Scientist: How does a nanobody grip a surface where charged and polar side chains lie right beside greasy ones? That is the problem posed by this site, made of helices and loops, on a bacterial CoA-binding domain-containing protein.

The target sequence is MAKIDTLVQDFLAQEKIAVVGVSDNRETGCNLAYRKFKESGYAISAVNPRLTSFEGDPCYPDLKSVPEKPDAVFILTNPKISEEIVQQCVDLGIQRVWMHCLMGTKPGLAASMTSVSPEAVRMCRENGIEVIPGTCPNQFLKPDFGHTLMRGMFRTFGFLKVN

The starting nanobody is QVQLVETGGGLVQAGGSLRLSCAASGSTLDYLIMGWFRQAPGKEREFVATIRLYNGRTYYADSVKGRFTISRDNGKNMVYLQMHSLKPEDTAIYYCAAGVGRLTSSEALYDYWGQGTQVTVSS

Structure prediction before any mutation:
């Protein structure tokens, strides 16, 4: 059993998920993740300090503003913002964090396309937060054929390895 | 993806017991929620029970709570529905269903379905 699968299984077993980084001015991977979680029945909360609504749902400026404390947080932002969001998770006692990276769990390989900060990962681990340091929910949550193949390739090349 | 095969249906007297089994095949079975739905003659299909394979969390319809137990054997890729204190109104085709996502009674979130197995409870 690969460590990434244990982390993802635990994350996907939760009920309340906050999705940080949604955008109303362009289509983003965060928006796709938001919709994937919503269609999968999760109680989702959109978070972006510049929005009050997202796709007909309330959008909150930060995690403390979400009416019910999330069980888990998905982050698709730049890595410096991920550090700030993880600090909020620490302050609120949120125990599960997923930072997105299109290219799997290898840090630095796709810096312009990653939310993963080594400092944010360290903060999670030092504070007892279970962290998924990369990859994309579309490889795990109702994946299409292409994402299923992509996950298989990422496993083979070590792009889903978690230390 | 996921294929589901139900077994264990049959005829049983009221007050009796029966165990249904659902064999699951495919990859990523540990991400699944799996459940049982049933359809009585002339009625719409209704939720019975569901389980999350990862942690064993369960949820039951009120009509079966205390009489039915859903369980898992991840080593054998099996989910079971143990039925006790059966009543004539439990007569139905029982379907095993699987999905990925939140643990739910909502039929719409289950993407994979078995062929069904008949349970008949005589008085």
């Amino acid at each position: 059993m690969a460590k990434i699968d244990t982390l993802v299984q635990d994350f996907l077993a939760q009920e309340k998920i906050a999705v940080v980084g949604v955008s109303d001015n362009r289509e983003t991977g965060c928006n796709l993740a938001y919709r994937k979680f919503k269609e999968s029945g999760y109680a989702i909360s959109a978070v972006n300090p510049r929005l009050t609504s997202f796709e007909g749902d309330p959008c909150y400026p930060d995690l403390k503003s979400v009416p019910e404390k999330p069980d888990a947080v998905f982050i698709l932002t730049n890595p410096k913002i991920s550090e700030e969001i993880v600090q909020q998770c620490v302050d609120l006692g949120i125990q599960r964090v997923w930072m997105h990276c299109l290219m799997g769990t290898k840090p630095g390989l796709a810096a312009s396309m990653t939310s993963v900060s080594p400092e944010a990962v360290r903060m999670c681990r030092e504070n007892g937060i279970e962290v998924i340091p990369g990859t994309c929910p579309n490889q795990f949550l109702k994946p299409d054929f292409g994402h299923t193949l992509m996950r298989g390739m990422f496993r083979t090349f070590g792009f889903l390895k978690v230390n | 993806q996921v294929q589901l095969v139900e077994t264990g249906g049959g005829l049983v007297q009221a007050g009796g017991s029966l165990r249904l089994s659902c064999a699951a095949s495919g990859s990523t079975l540990d991400y699944l929620i799996m459940g049982w739905f049933r359809q009585a003659p002339g009625k719409e299909r209704e939720f019975v029970a569901t389980i999350r394979l990862y942690n064993g969390r369960t949820y039951y319809a009120d009509s079966v709570k205390g009489r039915f137990t859903i369980s898992r054997d991840n080593g054998k890729n099996m989910v079971y529905l143990q039925m006790h204190s059966l009543k004539p109104e439990d007569t139905a085709i029982y379907y095993c269903a699987a999905g990925v996502g939140r643990l739910t009674s909502s039929e719409a979130l289950y993407d994979y379905w078995g062929q069904g197995t008949q349970v008949t409870v005589s008085s």

Colleague: Numbering runs sequentially along each chain, without an antibody scheme. Every structure here, and every verdict on whether binding rises, falls or holds, comes from computation rather than measurement.

Scientist: The first candidate combines R52->N in the binder's CDR2 with V100->F in CDR3. R52 hydrogen-bonds to the backbone of target L12 and rests on A13, while V100 lies against target L141 and K142. What happens?

Colleague: The pair is predicted to be neutral, so the starting design remains the parent sequence. N52 hydrogen-bonds to target Q9, F100 meets K142 and P143, and binder R102 loses its backbone hydrogen bond to target S40. Gains and losses may simply cancel.

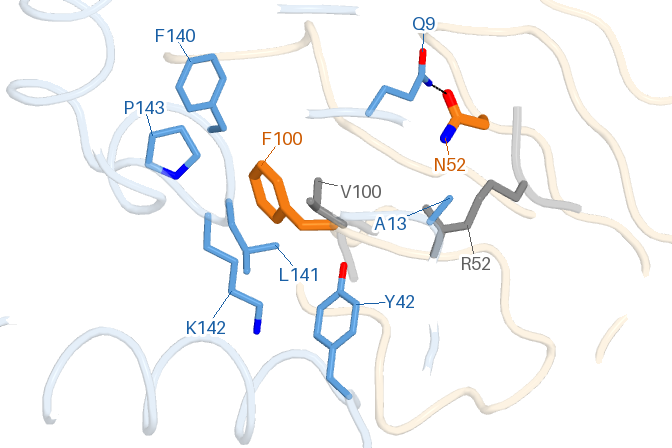
R52->N and V100->F near target Q9, A13, K142 and P143, with old side chains gray, new ones orange and target residues blue. Only one of the repeated predictions is pictured each time, with dashes for its possible hydrogen bonds; the discussion ignores those that don't recur across predictions.

Scientist: What about R102->I in CDR3? The arginine lies against target E15, G41 and Y42, and hydrogen-bonds to the backbones of S40 and G41.

Colleague: That is expected to enhance affinity, and it is carried forward. I102 keeps the backbone-to-backbone bond with S40 and the packing on E15 and G41, while giving up Y42 and the bond to G41. A compact, branched side chain may cover this loop at less cost than a flexible, charged one.

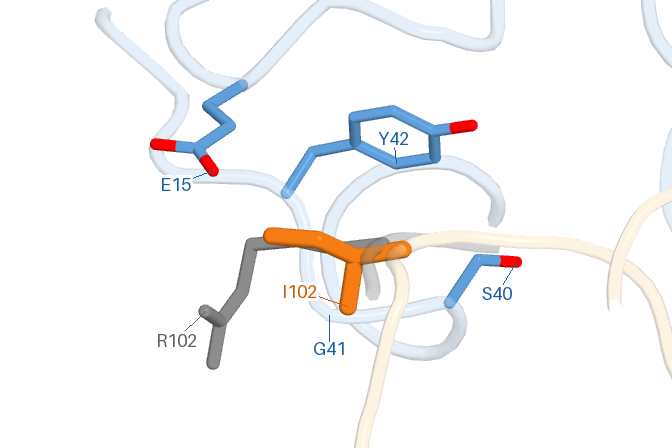
R102->I beside target E15, S40, G41 and Y42.

Scientist: Next door, binder G101 only grazes target L12, S40, Y42 and L141. How does G101->L fare?

Colleague: It scores far below the parent sequence, and no reliable bound arrangement emerges. Those light contacts could mean that the backbone already sits too close to the target to admit a side chain.

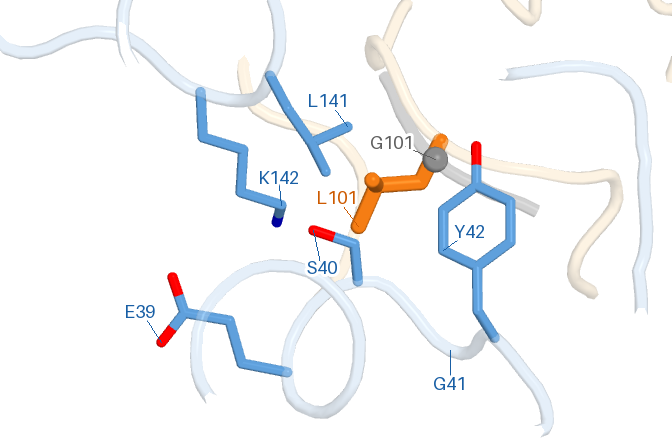
G101->L laid onto the earlier design's pose, near target S40, Y42 and L141.

Scientist: And G101->W with A108->E? The glycine has those same light contacts, and A108, also in CDR3, has no lasting contact with the target.

Colleague: Together they are predicted to be strongly deleterious, leaving the binding mode uncertain. Given the leucine result, I suspect the bulky tryptophan, though the glutamate's effect cannot be separated.

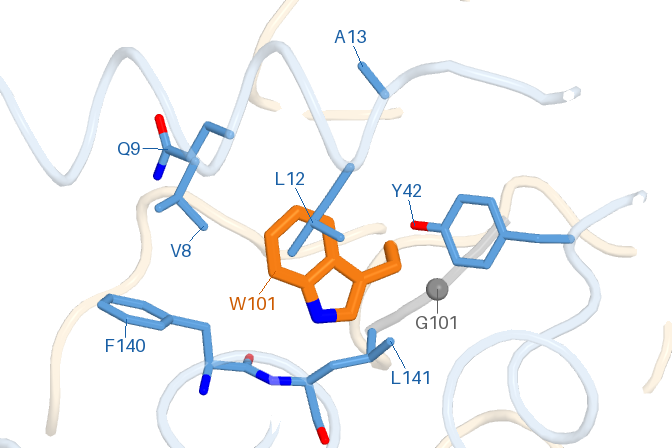
G101->W laid onto the earlier design's pose, near target L12, Y42 and L141.

Scientist: Another candidate pairs G101->Y with D30->N in CDR1, where the aspartate forms a salt bridge with target R151.

Colleague: This is computed to be highly unfavorable, and the nanobody cannot be placed with confidence. Asparagine lacks the charge for that salt bridge, but crowding at 101 could be explanation enough.

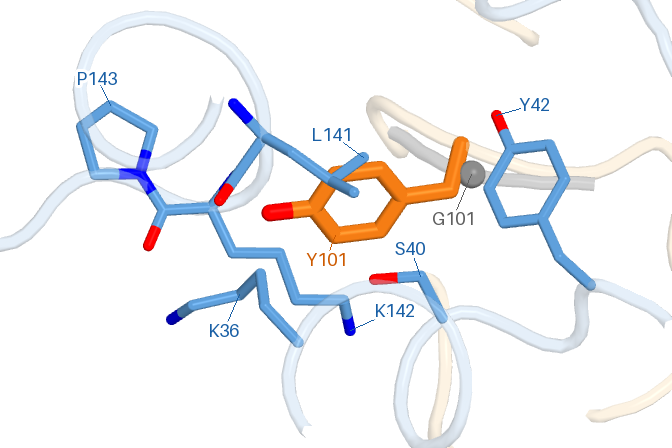
G101->Y laid onto the earlier design's pose, near target S40, Y42 and L141.

Scientist: Binder L32, in CDR1, leans on target Q9 and L12. What does L32->E do?

Colleague: It is expected to reduce affinity sharply, with no dependable pose. A carboxylate pressed against L12 would probably shed water without finding a compensating charge.

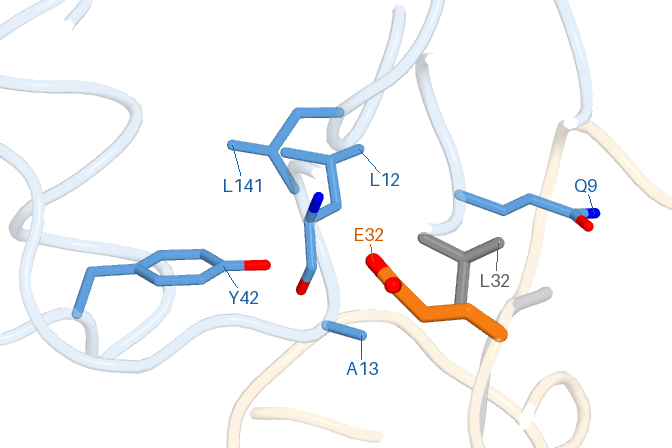
L32->E laid onto the earlier design's pose, near target Q9 and L12.

Scientist: In CDR2, Y54 sits against target Q9 and D10. Does Y54->F matter?

Colleague: It scores about level with the parent sequence and is not kept. F54 still covers Q9 and D10 and also touches T6, suggesting that the ring does the work and the hydroxyl adds little.

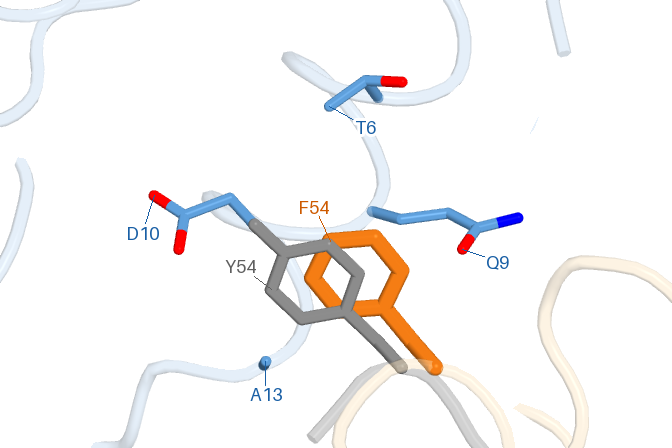
Y54->F beside target T6, Q9 and D10.

Scientist: Then T28->N in CDR1, where the threonine just brushes target M1 and Q9?

Colleague: That substitution is predicted to be beneficial and joins R102->I in the parent sequence. N28 hydrogen-bonds to target R151, and binder Y31 gains packing on L12. The amide plausibly reaches a partner that threonine cannot, and may help seat the loop.

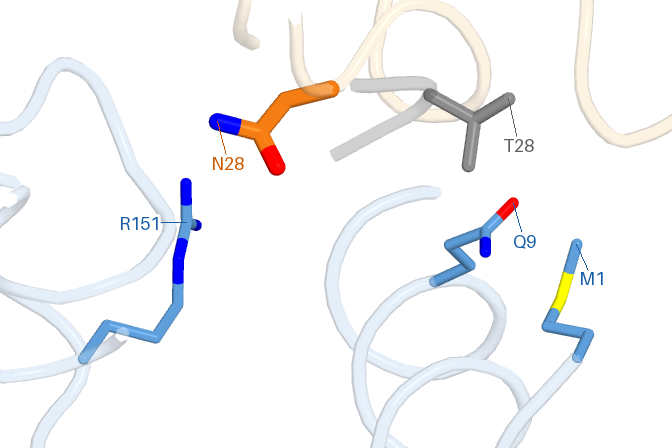
T28->N near target M1, Q9 and R151.

Scientist: Binder L109, in CDR3, rests on target S40, and its backbone hydrogen-bonds to K142. What is the verdict on L109->H?

Colleague: It scores below the parent sequence. H109 still touches S40, but the bond to K142 disappears, as does the packing of binder Y31 on target D5. The flat, polar ring may shift the backbone and tilt the nanobody.

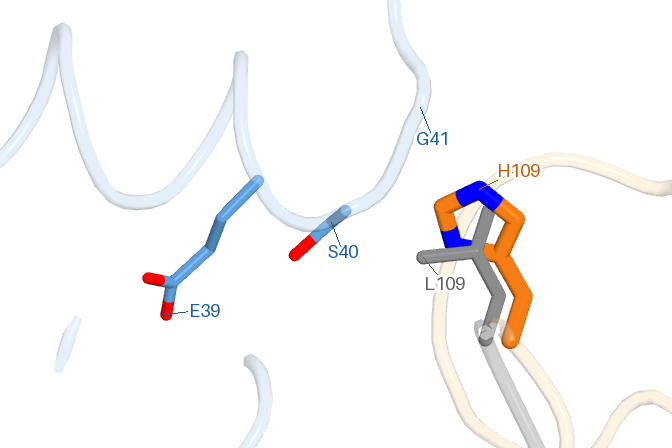
L109->H beside target E39, S40 and G41.

Scientist: Suppose D30->S comes with G101->L. In the current parent sequence, D30 lies against target M1, and G101 still skims L12, S40, Y42 and L141.

Colleague: The combination is predicted to be severely damaging, and no convincing complex forms in the model. G101->L had a similar effect alone, so this says little about the serine.

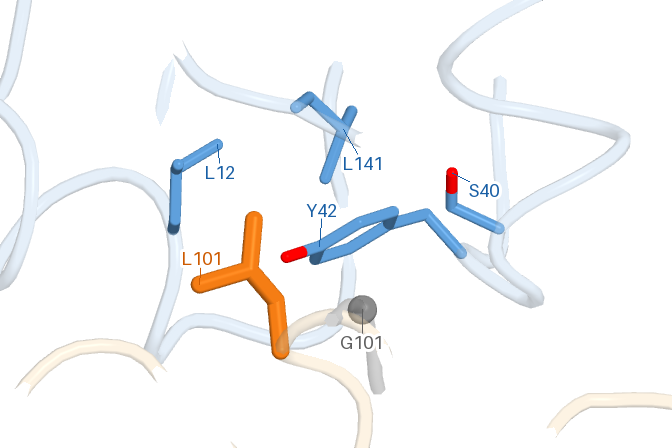
G101->L laid onto the earlier design's pose, near target L12, S40, Y42 and L141.

Scientist: What about D30->V by itself, replacing that aspartate against M1?

Colleague: It scores far below the parent sequence. V30 packs on target Q9 instead, a swap that hardly explains so large a drop. Perhaps a branched, nonpolar side chain suits this loop or its polar neighbour poorly.

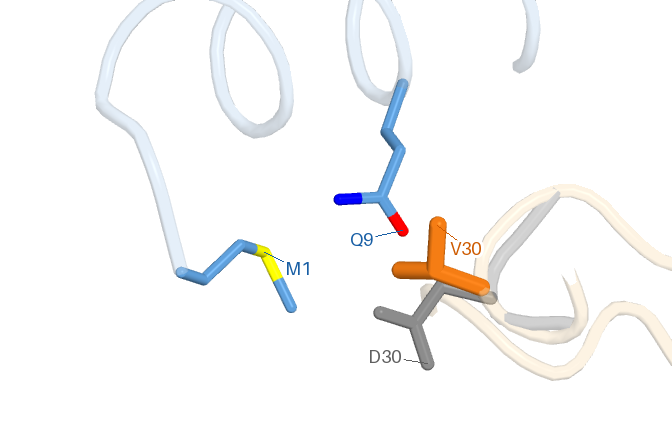
D30->V near target M1 and Q9.

Scientist: And D30->S with V100->S? D30 touches M1, while V100 contacts target L141 and uses its backbone to hydrogen-bond to K142.

Colleague: This pair is computed to be highly favorable, and both substitutions are carried forward. S30 hydrogen-bonds to target Q9. S100 gives up the L141 packing, keeps its backbone bond to K142 and adds a bond to that residue's backbone. Small hydroxyl groups seem well matched to these polar partners, but neither serine can be credited alone.

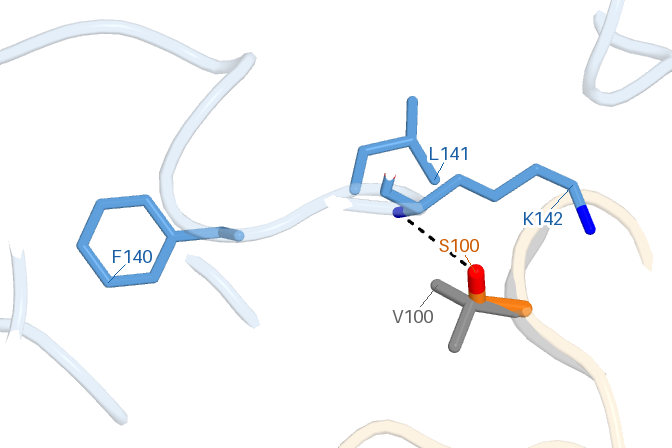
V100->S beside target F140, L141 and K142.

Scientist: With both serines in place, what does G101->L do? The glycine's faint contacts with L12, S40, Y42 and L141 are unchanged.

Colleague: It is predicted to be strongly deleterious here too, with no trustworthy pose. A smaller neighbour at 100 apparently makes no room for leucine.

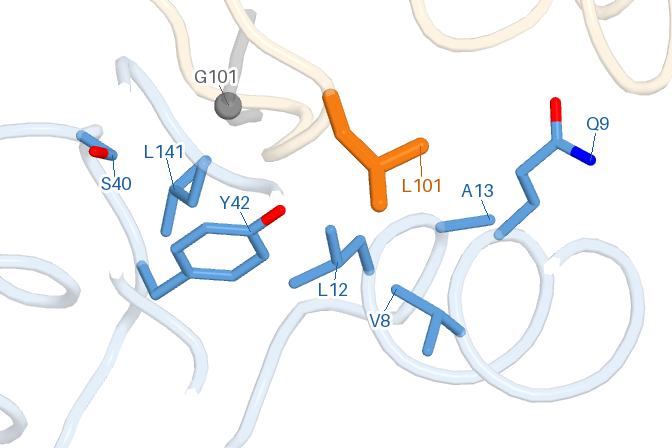
G101->L laid onto the earlier design's pose, near target L12, A13, S40, Y42 and L141.

Scientist: Binder R52 now just rests on target A13. How about R52->W?

Colleague: A large reduction in affinity is expected, and the pose becomes uncertain. Asparagine was tolerated here alongside V100->F, so the rigid bulk of tryptophan is a likelier cause than the missing charge.

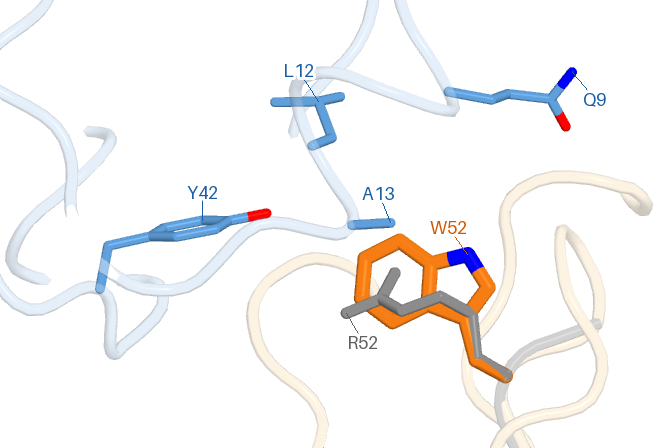
R52->W laid onto the earlier design's pose, near target Q9, L12 and A13.

Scientist: R57->E reverses a charge in CDR2, where the arginine forms a salt bridge with target E15.

Colleague: It is predicted to be tolerated, without displacing the parent sequence. E57 makes no persistent target contact, while binder N28 gains packing on target R151. The salt bridge may be worth little because water competes for both charges.

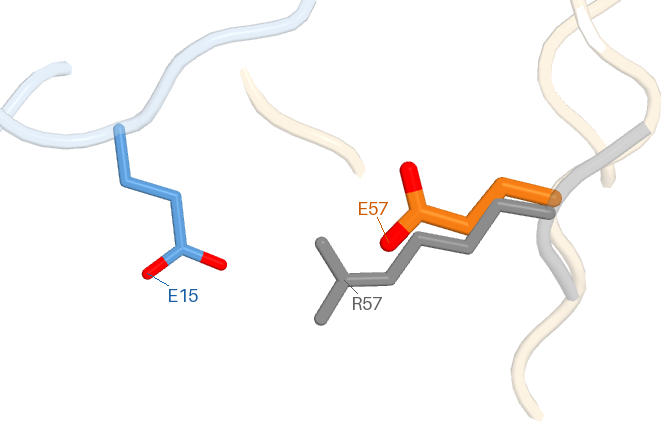
R57->E near target E15.

Scientist: And M34->V in CDR1, where the methionine makes no stable contact with the target?

Colleague: The predicted effect is neutral, so M34 stays. Valine also stays clear of the target, which probably explains the indifference.

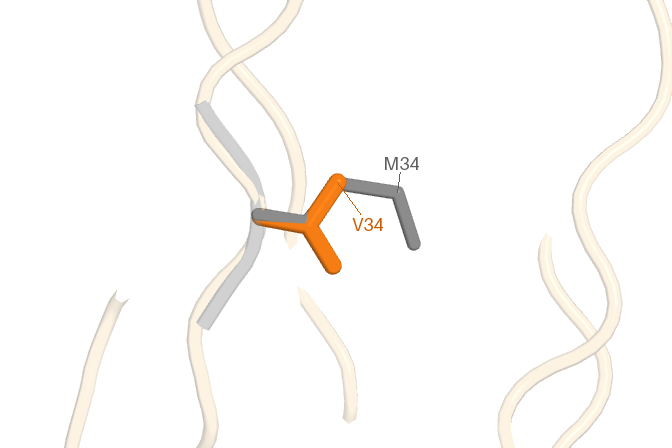
M34->V, with no target residue close enough to be drawn.

Scientist: Which design comes out best overall?

Colleague: The one carrying T28->N, D30->S, V100->S and R102->I. It scores far above the start, although confidence in its predicted interface is only moderate.

Its sequence is QVQLVETGGGLVQAGGSLRLSCAASGSNLSYLIMGWFRQAPGKEREFVATIRLYNGRTYYADSVKGRFTISRDNGKNMVYLQMHSLKPEDTAIYYCAAGSGILTSSEALYDYWGQGTQVTVSS

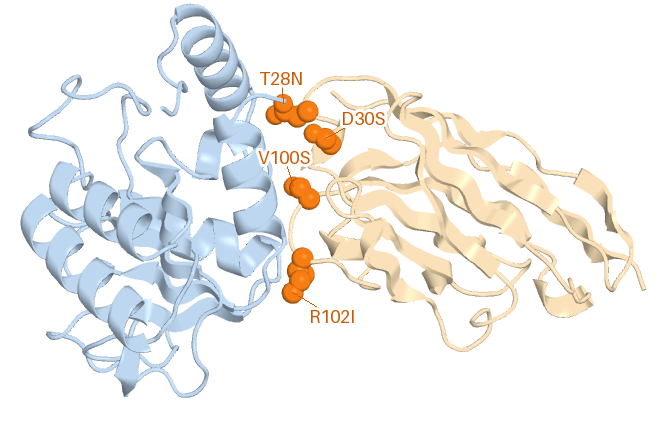
The whole final complex, with the target pale blue, the binder pale orange and side chains that differ from the start as orange spheres.

Scientist: So what does this target want from a binder?

Colleague: Along the target's first helix, the predictions favor a mix of packing and short polar links. Binder Y31 hydrogen-bonds to D5 and covers V8, Q9, L12 and F140, while S30 bonds to Q9. An aromatic ring at 54 lies over Q9 and D10, R52 rests on A13, and leucine is preferred to glutamate at 32. Asparagine is favored over threonine at 28, though its bond to R151 is not a steady feature of the final model.

In CDR3, they favor a compact hydrophobic residue at 102, over target E15 and G41 with its backbone bonded to S40, and leucine at 109 against S40. Target K142 is a focal point, held by hydrogen bonds from binder S100 and L109 and a salt bridge from D111. The serines at 30 and 100 are supported only as a pair.

Above all, the predictions favor keeping glycine at 101, where every replacement tried is large and belongs to a candidate scoring far below its parent. They also argue against valine at 30, a negative charge at 32, tryptophan at 52 and histidine at 109, while the hydroxyl of Y54 and the salt bridge from R57 appear dispensable.